The target was the UPF0250 protein BUCNMO_368 from Enterobacterales.

Target sequence: MEKKLKSMLTFPCSFTYKIIGTANPELVDNIIKVIQLQIPGDYTPQIKSSNKGNYISISVTIHANNLFQIKNLYYELSKINMVKIIF

Starting antibody Fv, with heavy (HC) and light (LC) chains each numbered sequentially: VH: QVQLVQSGAEVKKPGSSVKVSCKASGGTFNTPDISWVRQAPGQGLEWMGRITPNILIANYAQKFQGRVTITADESTSTAYMELSSLRSEDTAVYYCASEYLSDDSGSFSKDIWGQGTMVTVSS VL: DIQMTQSPSSLSASVGDRVTITCRASQGDGILLAWYQQKPGKAPKLLIYDNGSLDTGVPSRFSGSGSGTDFTFTISSLQPEDIATYYCQQKDPRYDTFGGGTKVEIK

Computed backbone of the complex, before any changes:
Amino acid sequence: MEKKLKSMLTFPCSFTYKIIGTANPELVDNIIKVIQLQIPGDYTPQIKSSNKGNYISISVTIHANNLFQIKNLYYELSKINMVKIIF
Amino acid sequence: QVQLVQSGAEVKKPGSSVKVSCKASGGTFNTPDISWVRQAPGQGLEWMGRITPNILIANYAQKFQGRVTITADESTSTAYMELSSLRSEDTAVYYCASEYLSDDSGSFSKDIWGQGTMVTVSS
Amino acid sequence: DIQMTQSPSSLSASVGDRVTITCRASQGDGILLAWYQQKPGKAPKLLIYDNGSLDTGVPSRFSGSGSGTDFTFTISSLQPEDIATYYCQQKDPRYDTFGGGTKVEIK
């Protein structure tokens, strides 16, 4: 597993999370706050609504220096109550 | 339409390992997660773990931690589940499953399952 | 891991009856729940996602509701083709959990 994961990512890299969460005005702000705490930077998330309007999809790209940053941020994003799926 | 096609049935001895494959067919491997679920004869569904294919992070059910390894090869659109130190109670049908997400519509509502792989552990 | 307690473990009902199955999560807020149908020898089939949304092509006699930790699945008018085992599943960014299943039979 670990060897295969490393062979797919060459660091440093741009890495994009796609996050599905409840359609709440605060969700995007909470996601960006979590990312800023781990990896400060300028972020321009792309947002789409679901067909029924109950959820939003947020795409946000980070600059990662190593796999630990990607895994740690995944874990921290998963703690946001409004977040339901992370890709 | 995308299908998940699993490797064939296996007969294994106690103490050995099994590695089951799950290949996406008829499309690209762009689902959010690949889960592995097993079902012993006459029993319920048991979630074993998941890999997030975009970053290849695996999470395992506590029961299987230390015995299961889930991997993926993006270049071949194939996920793998390896279970080690097999016992007779590991005899089950092993399924892979994923959600298909269409970015075009923002929909995330389709659940796709492989056909299942029978693994029999006997002496 | 969140535990899912599904009840009943089995039931028997007549064609046309309303059937109700429940799932309770051991903890959690904002549970994302799905319901699956499984017929013998087949992979499970998704019926309901997001606590109550029907998957494409699923008949309207199937429904789901609930919030917090308590969820219900209903077949408004049981049909012969609905003989199956039904499972709830909570979906979480890290860990999923299935309920124990409910075997539905026709009297």

All structures here were modelled, and every effect on binding was predicted from them rather than measured.

The first variant made the edit LC P93V in CDR-L3. The starting design had no reliable pose, so the contacts of LC Pro93 were unknown. The edit was predicted to improve binding, and this variant became the parent. LC Val93 packed against target Ser78 and Ile86, with backbone hydrogen bonds to Tyr74 and Lys84. Unlike proline, valine has a backbone NH and favors an extended chain, which probably suited pairing with the target strand at Lys84.

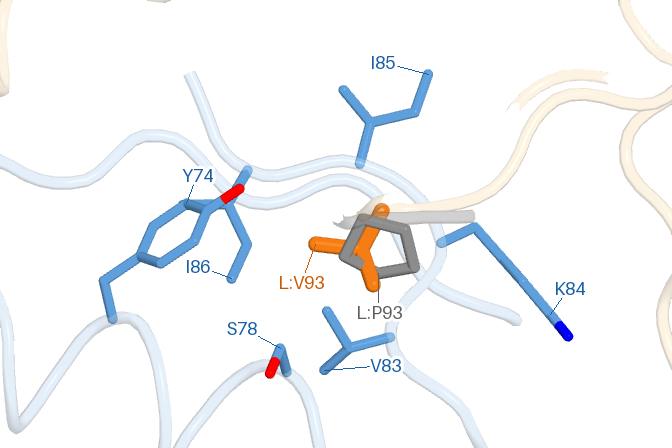
LC P93V near target Tyr74, Ser78, Lys84 and Ile86, with the old side chain gray, the new one orange and target residues blue. Dashes in these pictures mark polar contacts in a single prediction; only those that persist from model to model count as bonds in the text.

Next came HC I55L, L56H and L101R with LC Y49D. In CDR-H2, HC Ile55 had rested on target Phe15, Ile70 and Tyr74, and HC Leu56 on Leu5 and Lys6. HC Leu101 touched target Phe87, while framework LC Tyr49 had no lasting partner. The calculation saw little difference, so the parent stayed. In a shifted pose, HC Leu55 kept only target Phe15, HC His56 made a backbone hydrogen bond to Lys71, and HC Arg101 still met Phe87. New packing by HC Phe108 and LC Lys91 may have offset the losses.

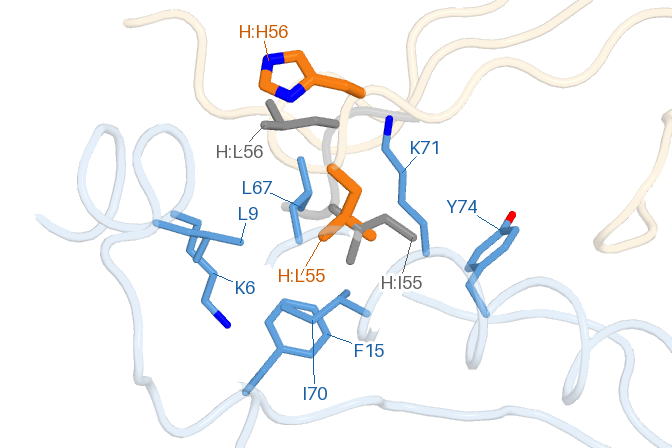
HC I55L and L56H near target Lys6, Phe15, Ile70, Lys71 and Tyr74.

HC S105G was then paired with LC V93L. HC Ser105 had grazed target Asn51, and LC Val93 had held the site around Lys84. The pair underperformed in silico and was dropped. No reliable pose remained. Leucine may have fitted poorly where the compact valine sat, or glycine may have loosened CDR-H3.

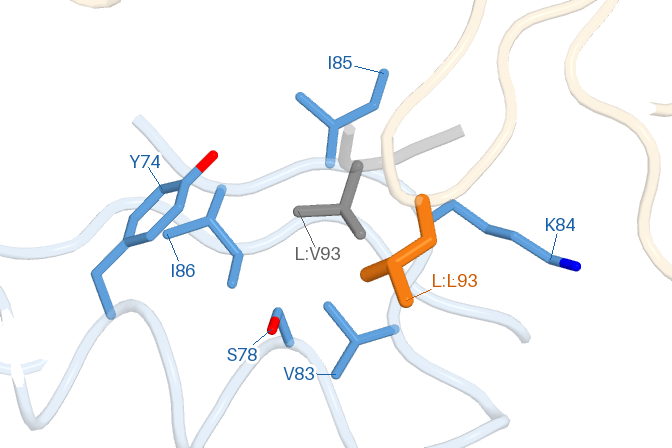
LC V93L near target Tyr74, Ser78, Lys84 and Ile86.

HC G106D replaced a CDR-H3 glycine that brushed target Ser50. Predicted binding hardly moved, and the edit was set aside. HC Asp106 formed a salt bridge with target Lys18, but the bridge from HC Glu74 to Lys6 and the packing of LC Leu32 on Ile85 disappeared, perhaps cancelling the gain.

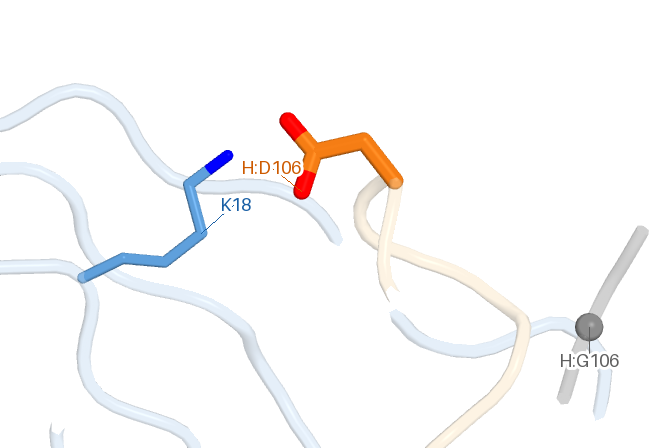
HC G106D near target Lys18, with the old binder superimposed on the new pose.

HC E99H changed a CDR-H3 residue with no persistent target contact. It was expected neither to help nor to hurt, and was not kept. The histidine found no partner either. The bridge from HC Glu74 to target Lys6 vanished again, suggesting that it mattered little.

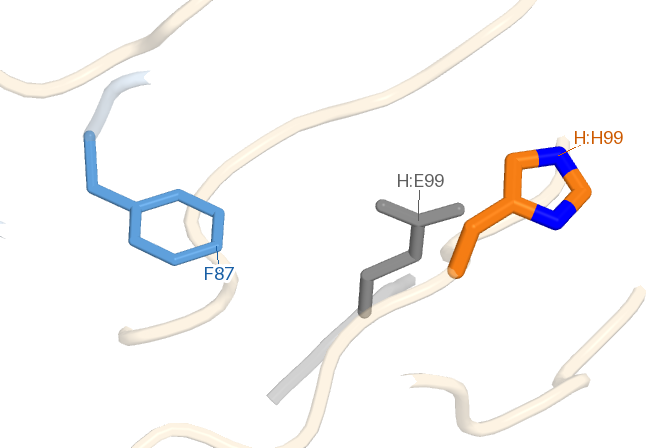
HC E99H near target Phe87.

In CDR-L1, LC G30Q altered a glycine that made a backbone hydrogen bond to target Tyr55. The variant performed much like the parent in silico, and the parent stood. LC Gln30 packed on target Thr22 and made a backbone hydrogen bond to Lys84, while LC Ile31 and Leu32 lost contacts. The loop apparently just traded partners.

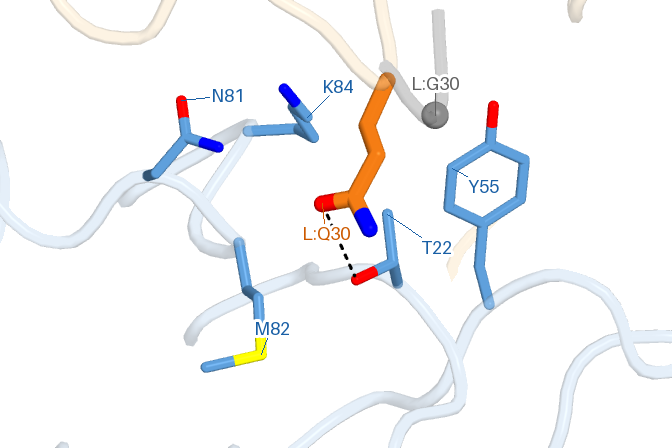
LC G30Q near target Thr22, Tyr55 and Lys84.

Another variant combined HC L56D, I57V and G106D with LC G52D. HC Leu56 had lain on target Leu5 and Lys6, and HC Ile57 on Lys71 and Tyr74. The HC and LC glycines had skimmed target Ser50 and Lys52, respectively. The calculation favored this set, which became the parent. As the pose shifted, HC Asp56 formed a salt bridge with target Lys71, HC Asp106 with Lys18 and Lys48, and LC Asp52 with Lys52. HC Val57 kept target Tyr74, though LC Val93 lost its hydrogen bond to it. Matching acids to a lysine-rich surface plausibly explained the gain, but no single edit could be credited, and HC G106D alone had been neutral.

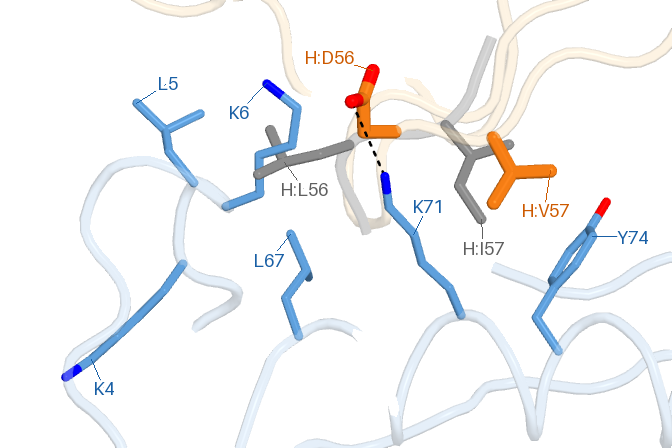
HC L56D and I57V near target Leu5, Lys6, Lys71 and Tyr74.

HC T52R and N59Q followed, with LC N51Q and D52M. HC Thr52 had packed on target Phe87 and HC Asn59 had hydrogen-bonded to Tyr74, while LC Asn51 grazed Tyr55 and LC Asp52 paired with Lys52. Binding was predicted to stay about level, so none was adopted. The pose moved, and HC Arg52 lay against target Tyr74 and Phe87, hydrogen-bonding to the backbone of Ile86 and Phe87. That may have compensated for the hydrogen bond lost at HC Gln59 and the salt bridge lost at LC Met52.

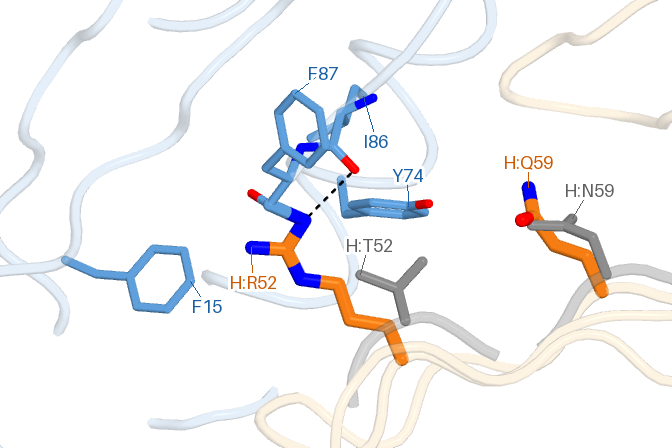
HC T52R and N59Q near target Tyr74, Ile86 and Phe87.

The next variant carried HC T52Y, P53N and V57E with LC N51M. HC Thr52 and Val57 had packed on target Phe87 and Tyr74, respectively; HC Pro53 only brushed Lys6, and LC Asn51 Tyr55. These edits were expected to hurt and were discarded. In the altered pose, HC Tyr52 met target Tyr74, HC Glu57 had no steady partner, HC Ile55 left Phe15 and Ile70, and HC Asp56 lost its salt bridge. Disrupted CDR-H2 packing was a likely cause, and the added acid found no lysine to make up for it.

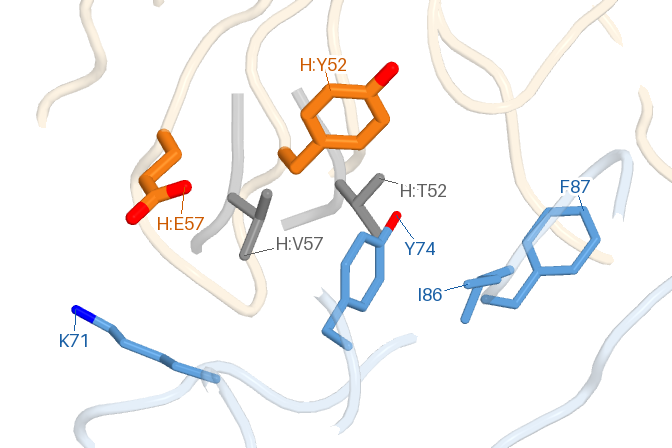
HC T52Y and V57E near target Lys71, Tyr74 and Phe87.

HC S102T was tested with LC D29Q, D50I and R94T. LC Asp50 had packed on target Tyr55, while HC Ser102, LC Asp29 and LC Arg94 lightly touched Ile20, Lys84 and Ser78, respectively. The combination was disfavored by the calculation and left behind. The pose shifted, with LC Ile50 still on target Tyr55, LC Gln29 making a backbone hydrogen bond to Lys84, and neither threonine engaged. These modest changes did not clearly explain the decline.

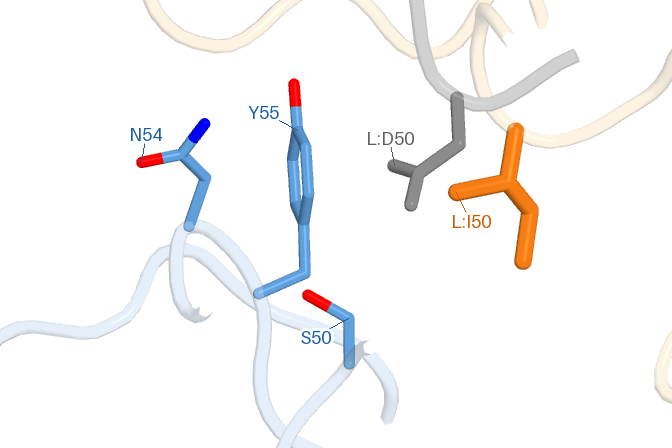
LC D50I near target Ser50, Asn54 and Tyr55.

HC T52P and LC R94P replaced the threonine on target Phe87 and the arginine grazing Ser78. They were predicted to impair binding severely and were rejected. The model no longer settled on a pose. Proline restricts the backbone and removes its NH, so either edit could have distorted its loop, CDR-H2 or CDR-L3.

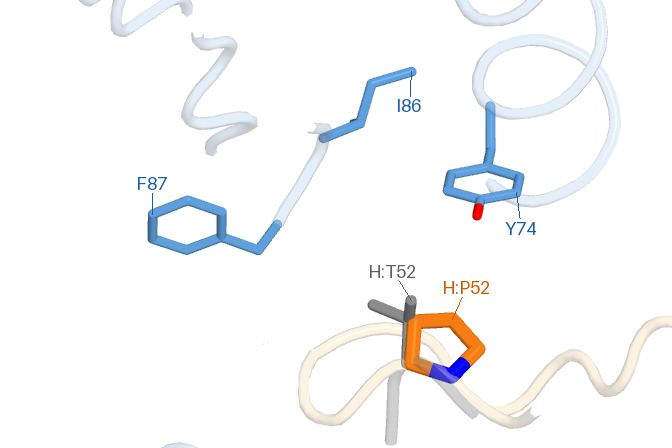
HC T52P near target Tyr74, Ile86 and Phe87.

HC P32L and N54L came next. HC Pro32 had packed on target Phe87, and HC Asn54 had skimmed Lys3, Lys6, Phe15 and Phe87. The calculation was essentially indifferent, and the parent was retained. After a shift in pose, HC Leu54 packed on target Leu9 and Phe15, but HC Leu32 made no steady contact and HC Asp56 lost its bridge to Lys71. Hydrophobic gains seemed to balance the losses.

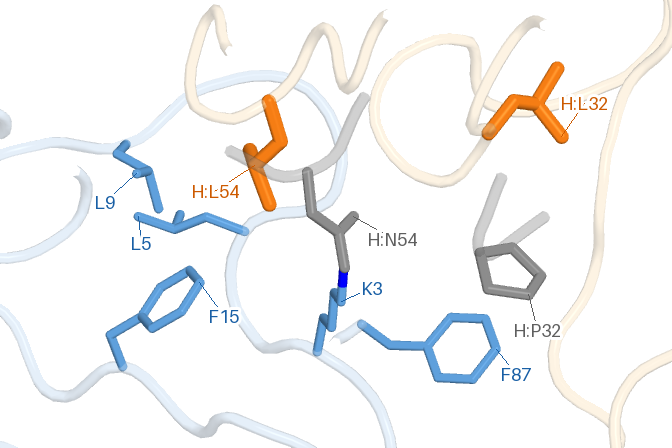
HC P32L and N54L near target Lys3, Leu9, Phe15 and Phe87.

A further variant joined HC S107T to LC D50Y. HC Ser107 had no regular partner, and LC Asp50 lay against target Tyr55. It outperformed the parent in silico by a wide margin and replaced it. In a new pose, LC Tyr50 covered both target Tyr55 and Ile85, a surface well suited to an aromatic ring. HC Thr107 made no steady contact, yet nearby HC Asp103 gained a salt bridge with target Lys48 and HC Asp104 a hydrogen bond to Tyr55. Better packing and a rearranged CDR-H3 may both have contributed, despite some contacts lost elsewhere.

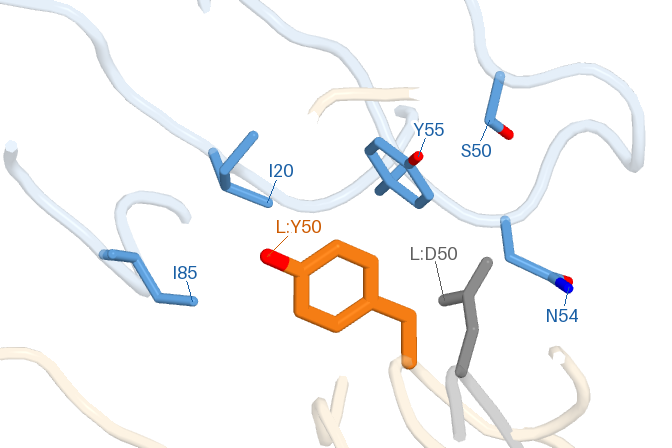
LC D50Y near target Ile20, Asn54, Tyr55 and Ile85.

HC T107S then reverted that threonine, which had no lasting target contact, while retaining LC Tyr50. The reversion was predicted to impair binding, so threonine stayed. The serine also had no partner, but HC Asp103 and Ser105 lost their bonds to target Lys48, and HC Asp104 its bond to Tyr55. The β-branched threonine probably helped by shaping CDR-H3 so that its neighbors could reach the target.

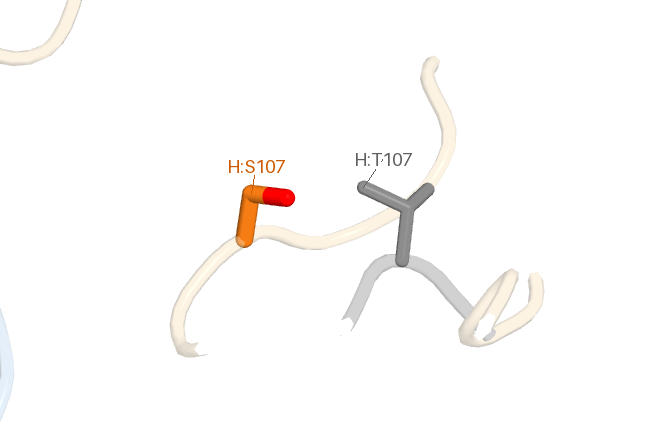
HC T107S, with the old binder superimposed on the new pose and no target residue close enough to be drawn.

HC L101R was revisited alongside LC D55H. HC Leu101 had packed on target Ile85 and Phe87, whereas LC Asp55 had no stable contact. No appreciable change in binding was expected, and neither edit was kept. HC Arg101 preserved the packing, presumably through its aliphatic stem, and LC His55 remained unengaged.

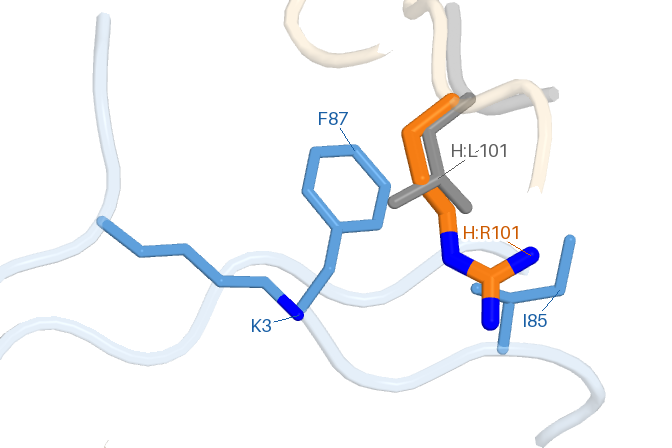
HC L101R near target Lys3, Ile85 and Phe87.

The best design overall carried HC L56D, I57V, G106D and S107T with LC D50Y, G52D and P93V. It far outperformed the starting antibody in silico, and its interface was modelled with confidence.

Final sequence: VH: QVQLVQSGAEVKKPGSSVKVSCKASGGTFNTPDISWVRQAPGQGLEWMGRITPNIDVANYAQKFQGRVTITADESTSTAYMELSSLRSEDTAVYYCASEYLSDDSDTFSKDIWGQGTMVTVSS VL: DIQMTQSPSSLSASVGDRVTITCRASQGDGILLAWYQQKPGKAPKLLIYYNDSLDTGVPSRFSGSGSGTDFTFTISSLQPEDIATYYCQQKDVRYDTFGGGTKVEIK

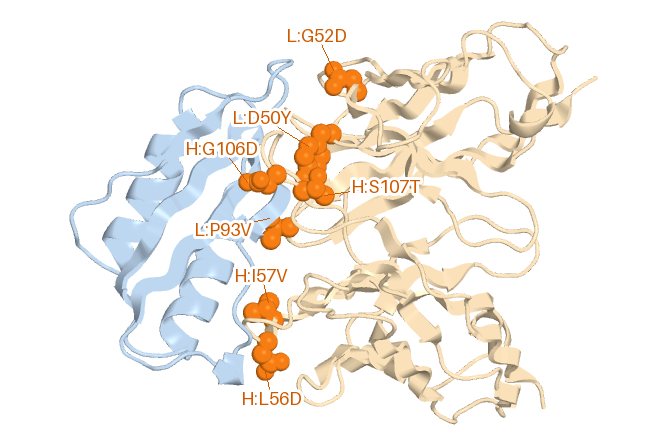
The whole final complex, with the target pale blue, the binder pale orange and side chains that differ from the start as orange spheres.

Against this target, the predictions favored hydrophobic packing supported by acidic side chains. The strand from target Lys84 to Phe87 was central. It suited a compact valine at LC position 93 with its backbone free to pair with Lys84, an aromatic at LC 50 spanning Ile85 and Tyr55, and a side chain with enough aliphatic surface at HC 101, alongside HC Phe108 on Phe87. The patch of target Phe15, Leu67, Ile70 and Tyr74 suited branched hydrophobes, with HC Ile55 covering it and HC Val57 adjoining.

Acids were favored where they could reach lysines: HC Asp103 at target Lys18 and Lys48, HC Asp33 at Lys3, and LC Asp92 at Lys84. The aspartates introduced along the way did not retain their salt bridges in the final model, so individual charge pairs appeared sensitive to pose. Threonine was preferred over serine at HC 107, even without a direct contact.

The calculation argued against proline at LC 93. It also disfavored combinations that put prolines at HC 52 and LC 94, paired leucine at LC 93 with glycine at HC 105, or pulled CDR-H2 off its hydrophobic patch, although the individual edits responsible were not isolated.